Biochemist: How does an antibody grip a site where lysines sit beside greasy side chains, so that charge and hydrophobic surface must both be matched? The target is a bacterial NlpC/P60 family protein, and the binder is an antibody Fv.

Target: MQAVEGAKVDYKDDFSNVRPGDLLFFGEKKISHVAISLGGKDYIHQSGDVHINSFDPNTQNYNEKNHKKLKAVRRFF

Starting design: VH: EVQLVESGGGLVQPGGSLRLSCAASGFTSGISYTNWVRQAPGKGLEWVANIINDFNFTYYVDSVRGRFTISRDNAKNSLYLQMNSLRAEDTAVYYCAREVKDPDDDDFYFAPYWGQGTLVTVSS VL: DIQMTQSPSTLSASVGDRVTITCRASQSIDDDLAWYQQKPRKAPKLLIYKASSLQSGVPSRFSGSGSGTEFTLTISSLQPDDFATYYCQQDYNDSLTFGGGTKVEIK

Structural biologist: Nothing here is measured: every structure and outcome is a computer prediction. Numbering runs sequentially along each chain. Antibody residues are marked heavy or light, and unmarked ones are the target's.

Biochemist: Take heavy F to Y at position 55, F to E at 57 and E to D at 99.

Structural biologist: This mutant is expected to be a weaker binder. Originally, heavy F55 rests on L23, F25 and V34, heavy F57 on F25, I31, A72 and R74, and heavy E99 pairs with K30. The new pose is uncertain, but a carboxylate probably suits that largely greasy patch poorly.

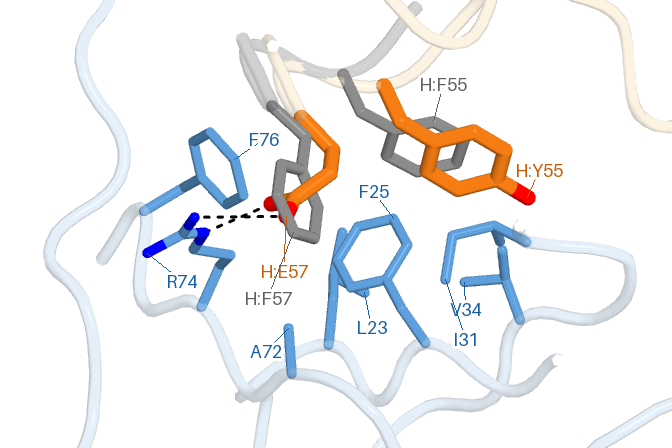
Heavy F55Y and F57E near L23, F25, I31 and R74, with old side chains gray, new ones orange and target residues blue. In every panel, a dashed line is a polar contact in that particular model; a bond that most other predictions lack is treated as absent in the text.

Biochemist: What about heavy I to V at 52, heavy F to R at 55 and light D to S at 91?

Structural biologist: It is far less likely to bind, by the model, and has no reliable pose. The mutations shorten a side chain touching I31, put charge against hydrophobic residues and remove a salt bridge to K30. Any could contribute.

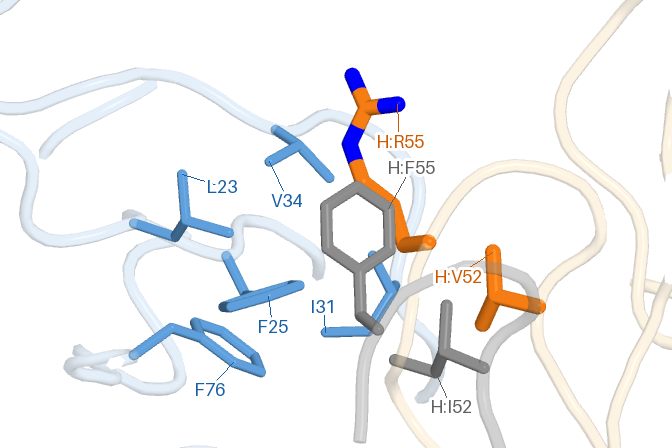
Heavy F55R and I52V near L23, F25, I31 and V34.

Biochemist: Heavy I to Q at 31, heavy F to Y at 57 and light Y to W at 92?

Structural biologist: Predicted binding is weaker. Heavy I31 lies against the target's I31, S32 and H33, and light Y92 against K29. Glutamine may give up useful nonpolar contact, but the mutant's placement is too doubtful to tell.

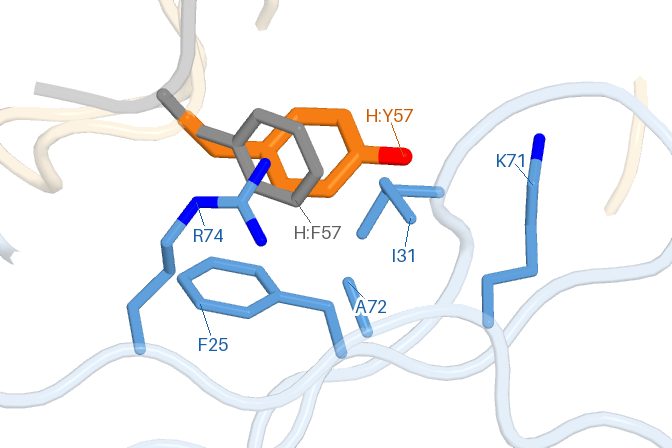
Heavy F57Y near F25, I31, A72 and R74.

Biochemist: Heavy F to Q at 57, with light Y to R at 92 and L to P at 96?

Structural biologist: I expect a weaker binder from the prediction, which finds no clear pose. Heavy 57 loses its ring, and the arginine may repel K29. Light L96 only grazes K30, though proline could reshape its loop.

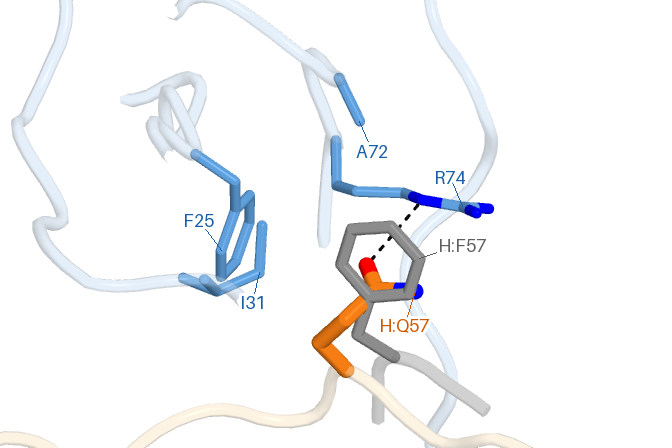
Heavy F57Q near F25, I31, A72 and R74.

Biochemist: Heavy D to Y at 106, with light Y to E at 92 and L to D at 96?

Structural biologist: Predicted binding is about the same. Light E92 and D96 add salt bridges to K29 and K30, while heavy 106 still just brushes S32. Both lysines already have acidic partners, so more may add little.

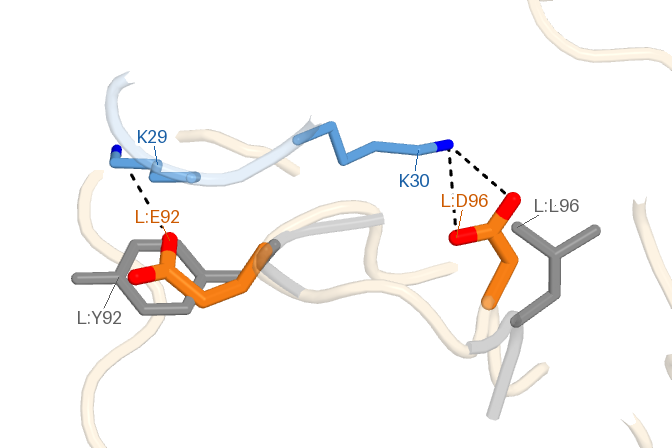
Light Y92E and L96D beside K29 and K30.

Biochemist: Heavy Y to F at 33, heavy F to L at 55 and light N to D at 93?

Structural biologist: By the model, binding becomes far less likely, with no dependable pose. Heavy Y33 lies along K30 and hydrogen-bonds to the I31 backbone, and phenylalanine lacks its hydroxyl. Leucine may also cover the greasy patch less well. Light N93 hardly reaches K30.

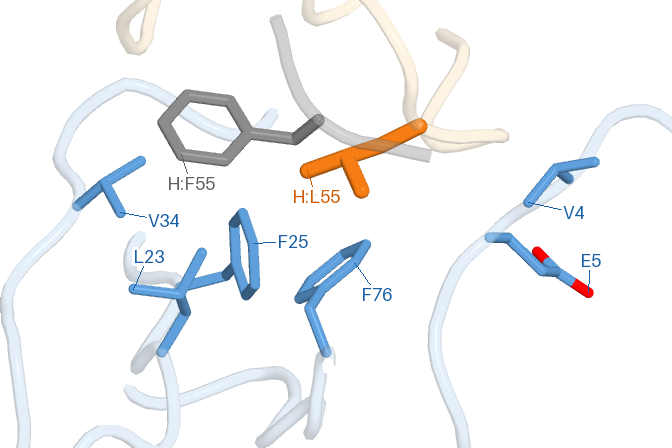
Heavy F55L near L23, F25 and V34.

Biochemist: Heavy F to Y at 57, heavy D to E at 106 and light Y to W at 92?

Structural biologist: It is expected to bind about as well as the running best, still the starting design. Heavy Y57 keeps F25, I31 and R74 but loses A72, light W92 stays on K29, and heavy E106 reaches K65 and K69. The same aromatic swaps accompanied heavy Q31 earlier, casting suspicion on that glutamine, unless the new salt bridges mask a cost.

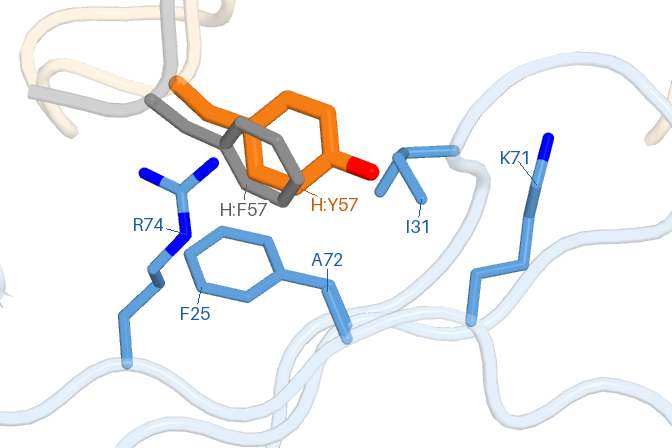
Heavy F57Y beside F25, I31 and R74.

Biochemist: Heavy Y to K at 33, E to Y at 99 and K to L at 101?

Structural biologist: This one is predicted to bind far more weakly, and cannot be placed reliably. K30 loses an acidic partner and may face another lysine. Heavy K101's hydrogen bond to the S32 backbone is probably lost too.

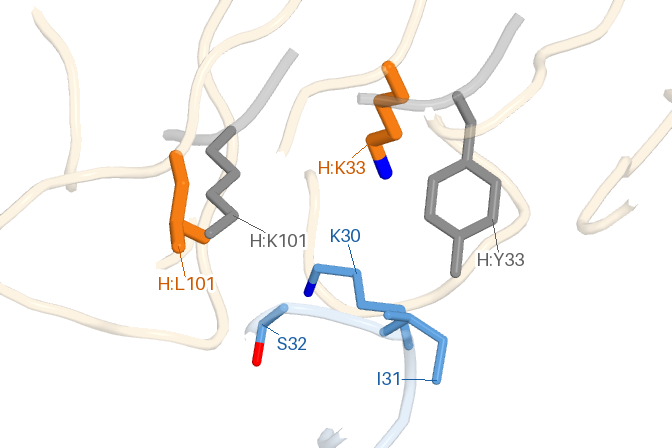
Heavy Y33K and K101L near K30, I31 and S32.

Biochemist: Heavy Y to R at 33, alone?

Structural biologist: That mutant is less likely to bind, by the model. Its pose is unresolved, but I infer that a positive group beside K30 poorly replaces a ring that packs and hydrogen-bonds there.

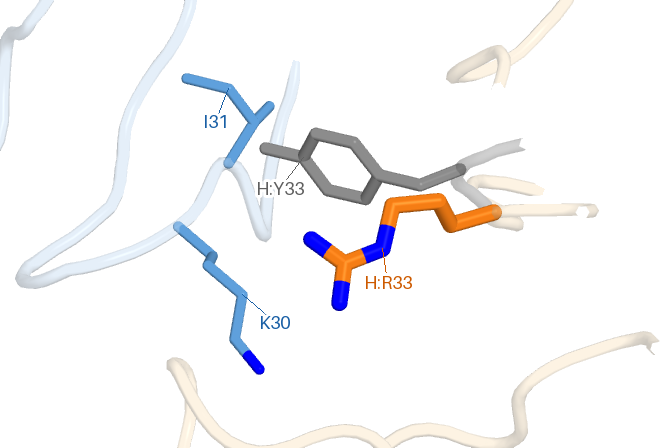
Heavy Y33R near K30 and I31.

Biochemist: Heavy I to R at 31, heavy F to L at 55 and light D to T at 94?

Structural biologist: A far weaker binder is expected, without a trustworthy pose. Light D94 only skims K29 and K30. Likelier causes are the added charge near H33 and the missing ring at heavy 55, though neither is isolated.

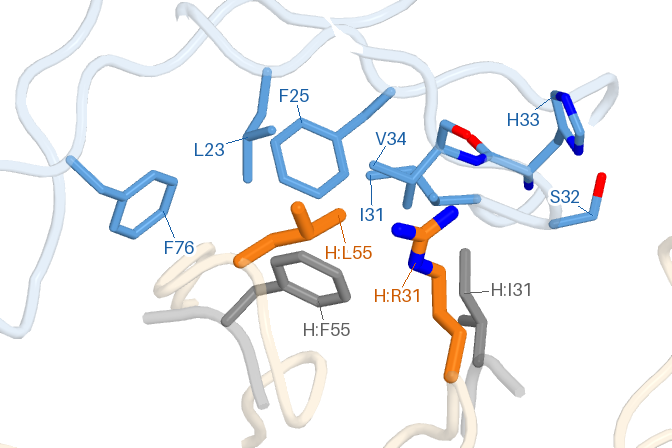
Heavy F55L and I31R near F25, I31, H33 and V34, with the mutant laid onto the earlier design's pose.

Biochemist: Heavy N to Y at 56?

Structural biologist: The predicted strength barely changes. Tyrosine keeps the contacts with V4 and E5 and adds F76, so extra contact here brings no evident benefit.

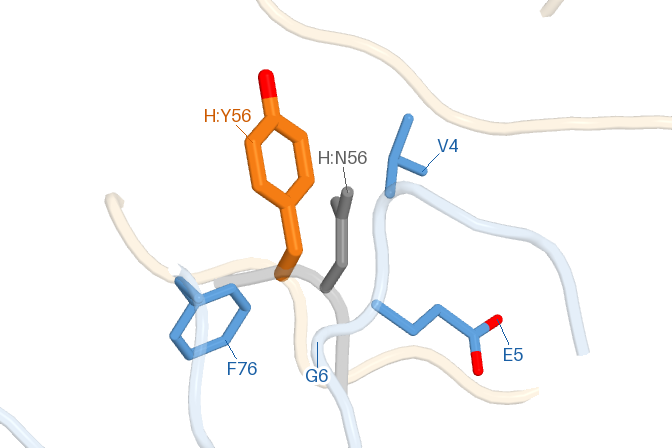
Heavy N56Y beside V4, E5 and F76.

Biochemist: Heavy F to I at 57, E to S at 99 and Y to N at 109?

Structural biologist: The model makes it far less likely to bind and settles on no pose. Heavy Y109 lies on K30 and hydrogen-bonds to the I31 backbone. K30 thus loses both a ring and an acid, while F25 loses an aromatic neighbour, plausibly too much together.

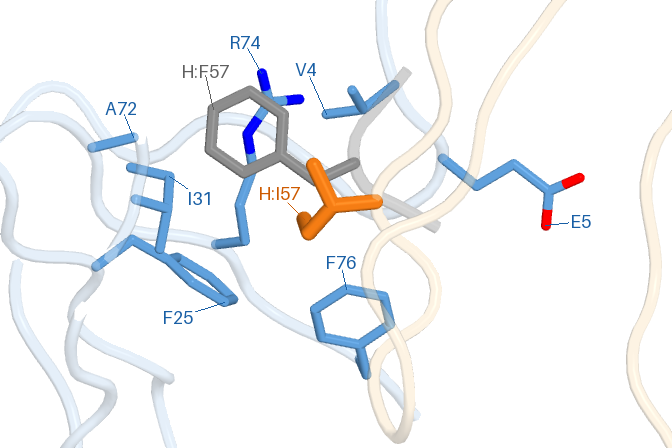
Heavy F57I near F25, I31, A72 and R74.

Biochemist: Heavy D to T at 106?

Structural biologist: It is predicted to bind about equally well. Either residue scarcely touches S32, so this charge seems dispensable.

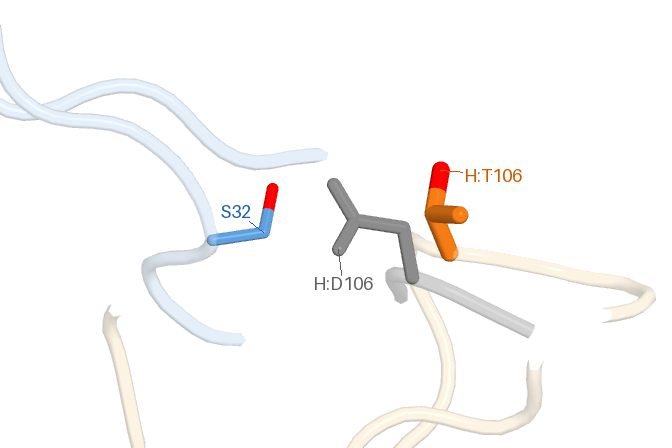
Heavy D106T beside S32.

Biochemist: Heavy F to Y at 55, N to G at 56 and T to P at 58?

Structural biologist: This is expected to be a stronger binder, and becomes the running best with all three mutations. Heavy Y55 retains L23, F25 and V34. Glycine gives up V4 and most contact with E5, which heavy P58 now meets. Glycine and proline may favor a better loop shape, but the credit cannot be divided.

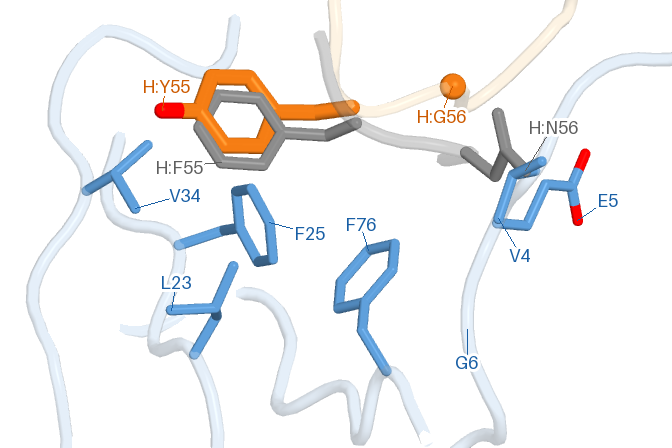
Heavy F55Y and N56G near V4, E5, L23, F25 and V34.

Biochemist: On that background, heavy Y to F at 109?

Structural biologist: It is predicted to bind more tightly, and is kept. The ring loses its hydrogen bond to I31 but lies against S32 as well as K30. Heavy D107 eases off the like-charged E28 and gains a hydrogen bond to S32. That fit apparently outweighs the hydroxyl.

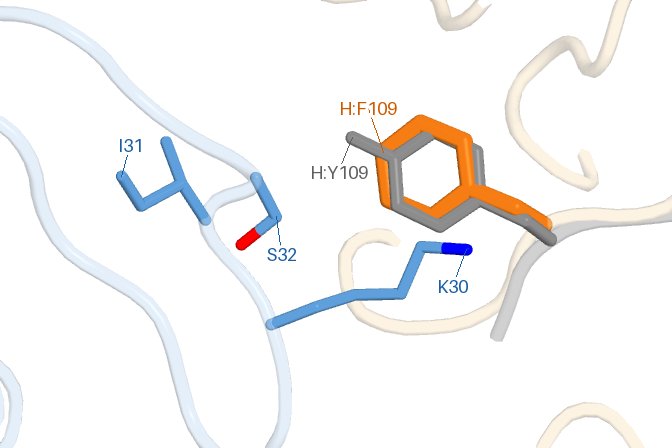
Heavy Y109F beside K30, I31 and S32.

Biochemist: Heavy G to L at 56, heavy K to R at 101 and light D to S at 30?

Structural biologist: Predicted binding is far weaker than for the running best. Leucine gains V4 and E5, but heavy R101 loses the S32 backbone bond and light S30 the K29 salt bridge. Heavy D107 leaves S32 and K69 and presses on E28. The disrupted polar network probably matters.

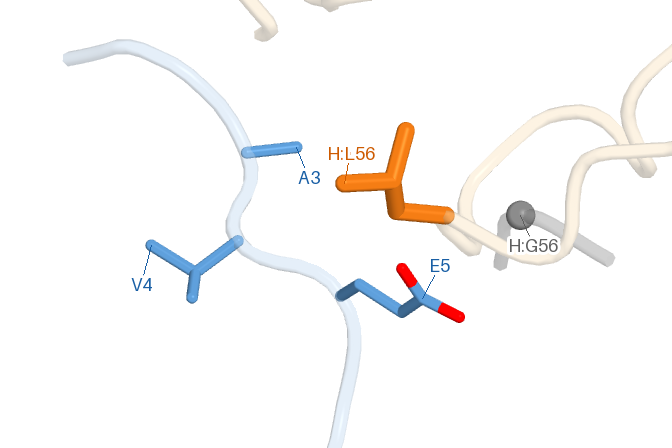
Heavy G56L near A3, V4 and E5.

Biochemist: Heavy I to L at 52, K to Q at 101 and D to S at 106?

Structural biologist: The model finds it more likely to bind, so all three carry forward. Heavy L52 reaches F25 as well as I31, heavy Q101 keeps the S32 backbone bond without a charge, and heavy S106 stays peripheral. Heavy I31 loses I31 and H33. Fuller packing on F25 may help, though no mutation is isolated.

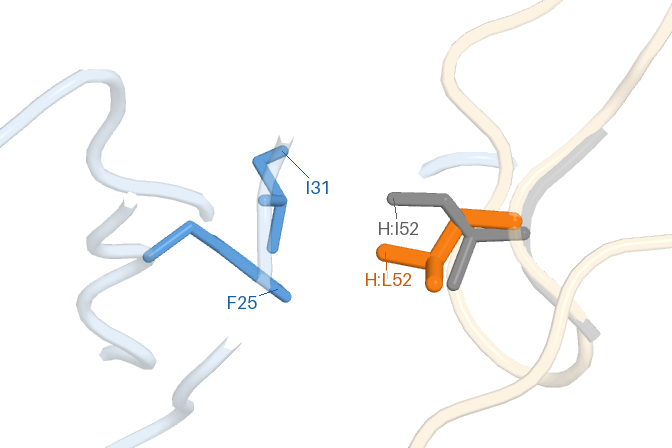
Heavy I52L beside F25 and I31.

Biochemist: Heavy Y to F at 33, Y to F at 55 and F to Y at 109?

Structural biologist: The mutant is predicted to bind more weakly. Heavy F33 loses the I31 backbone bond, while heavy Y109 regains its own but stops packing on S32, undoing an earlier gain. Heavy F55 keeps its contacts and adds F76. The two hydroxyls near I31 seem not to be interchangeable.

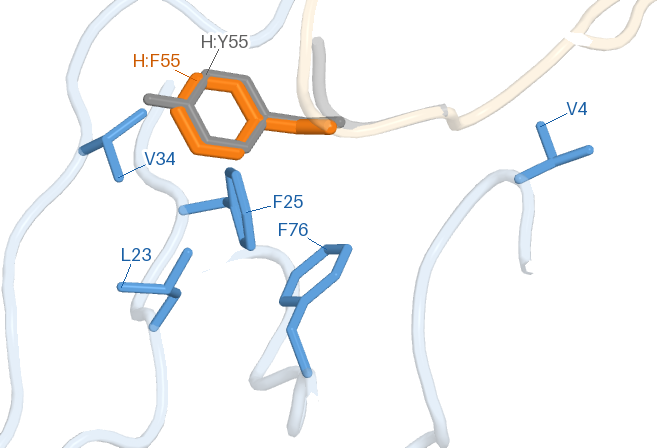
Heavy Y55F near L23, F25, V34 and F76.

Biochemist: Which design comes out best?

Structural biologist: The one with heavy L52, Y55, G56, P58, Q101, S106 and F109. It is expected to be a far stronger binder than the start, although its predicted interface is only moderately confident.

Final design: VH: EVQLVESGGGLVQPGGSLRLSCAASGFTSGISYTNWVRQAPGKGLEWVANILNDYGFPYYVDSVRGRFTISRDNAKNSLYLQMNSLRAEDTAVYYCAREVQDPDDSDFFFAPYWGQGTLVTVSS VL: DIQMTQSPSTLSASVGDRVTITCRASQSIDDDLAWYQQKPRKAPKLLIYKASSLQSGVPSRFSGSGSGTEFTLTISSLQPDDFATYYCQQDYNDSLTFGGGTKVEIK

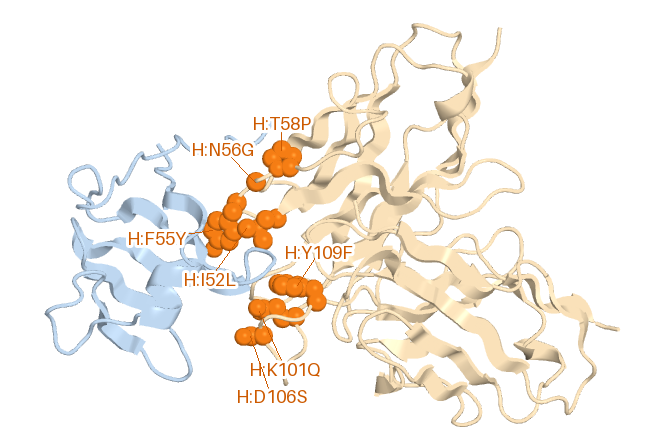
The final complex, with the target pale blue, the binder pale orange and side chains that differ from the start as orange spheres.

Biochemist: So what does this target want?

Structural biologist: The predictions favor aromatic rings at heavy 55 and 57, with leucine at heavy 52, over the patch around L23, F25, I31 and V34. Glycine and proline at heavy 56 and 58 appear to suit that loop. K30 is best flanked by heavy Y33 and F109 and paired with heavy E99 and light D91, while K29 takes light D32 and Y92. The backbone at I31 and S32 wants hydrogen bonds from heavy Y33 and Q101, and heavy D107 engages S32 and K69.

They disfavor positive charge at heavy 33 and, from combined mutations only, polar replacements at heavy 31, loss of the rings at heavy 55 and 57, and removal of K30's acidic partners. Extra salt bridges or bulk at the rim bring no clear predicted gain.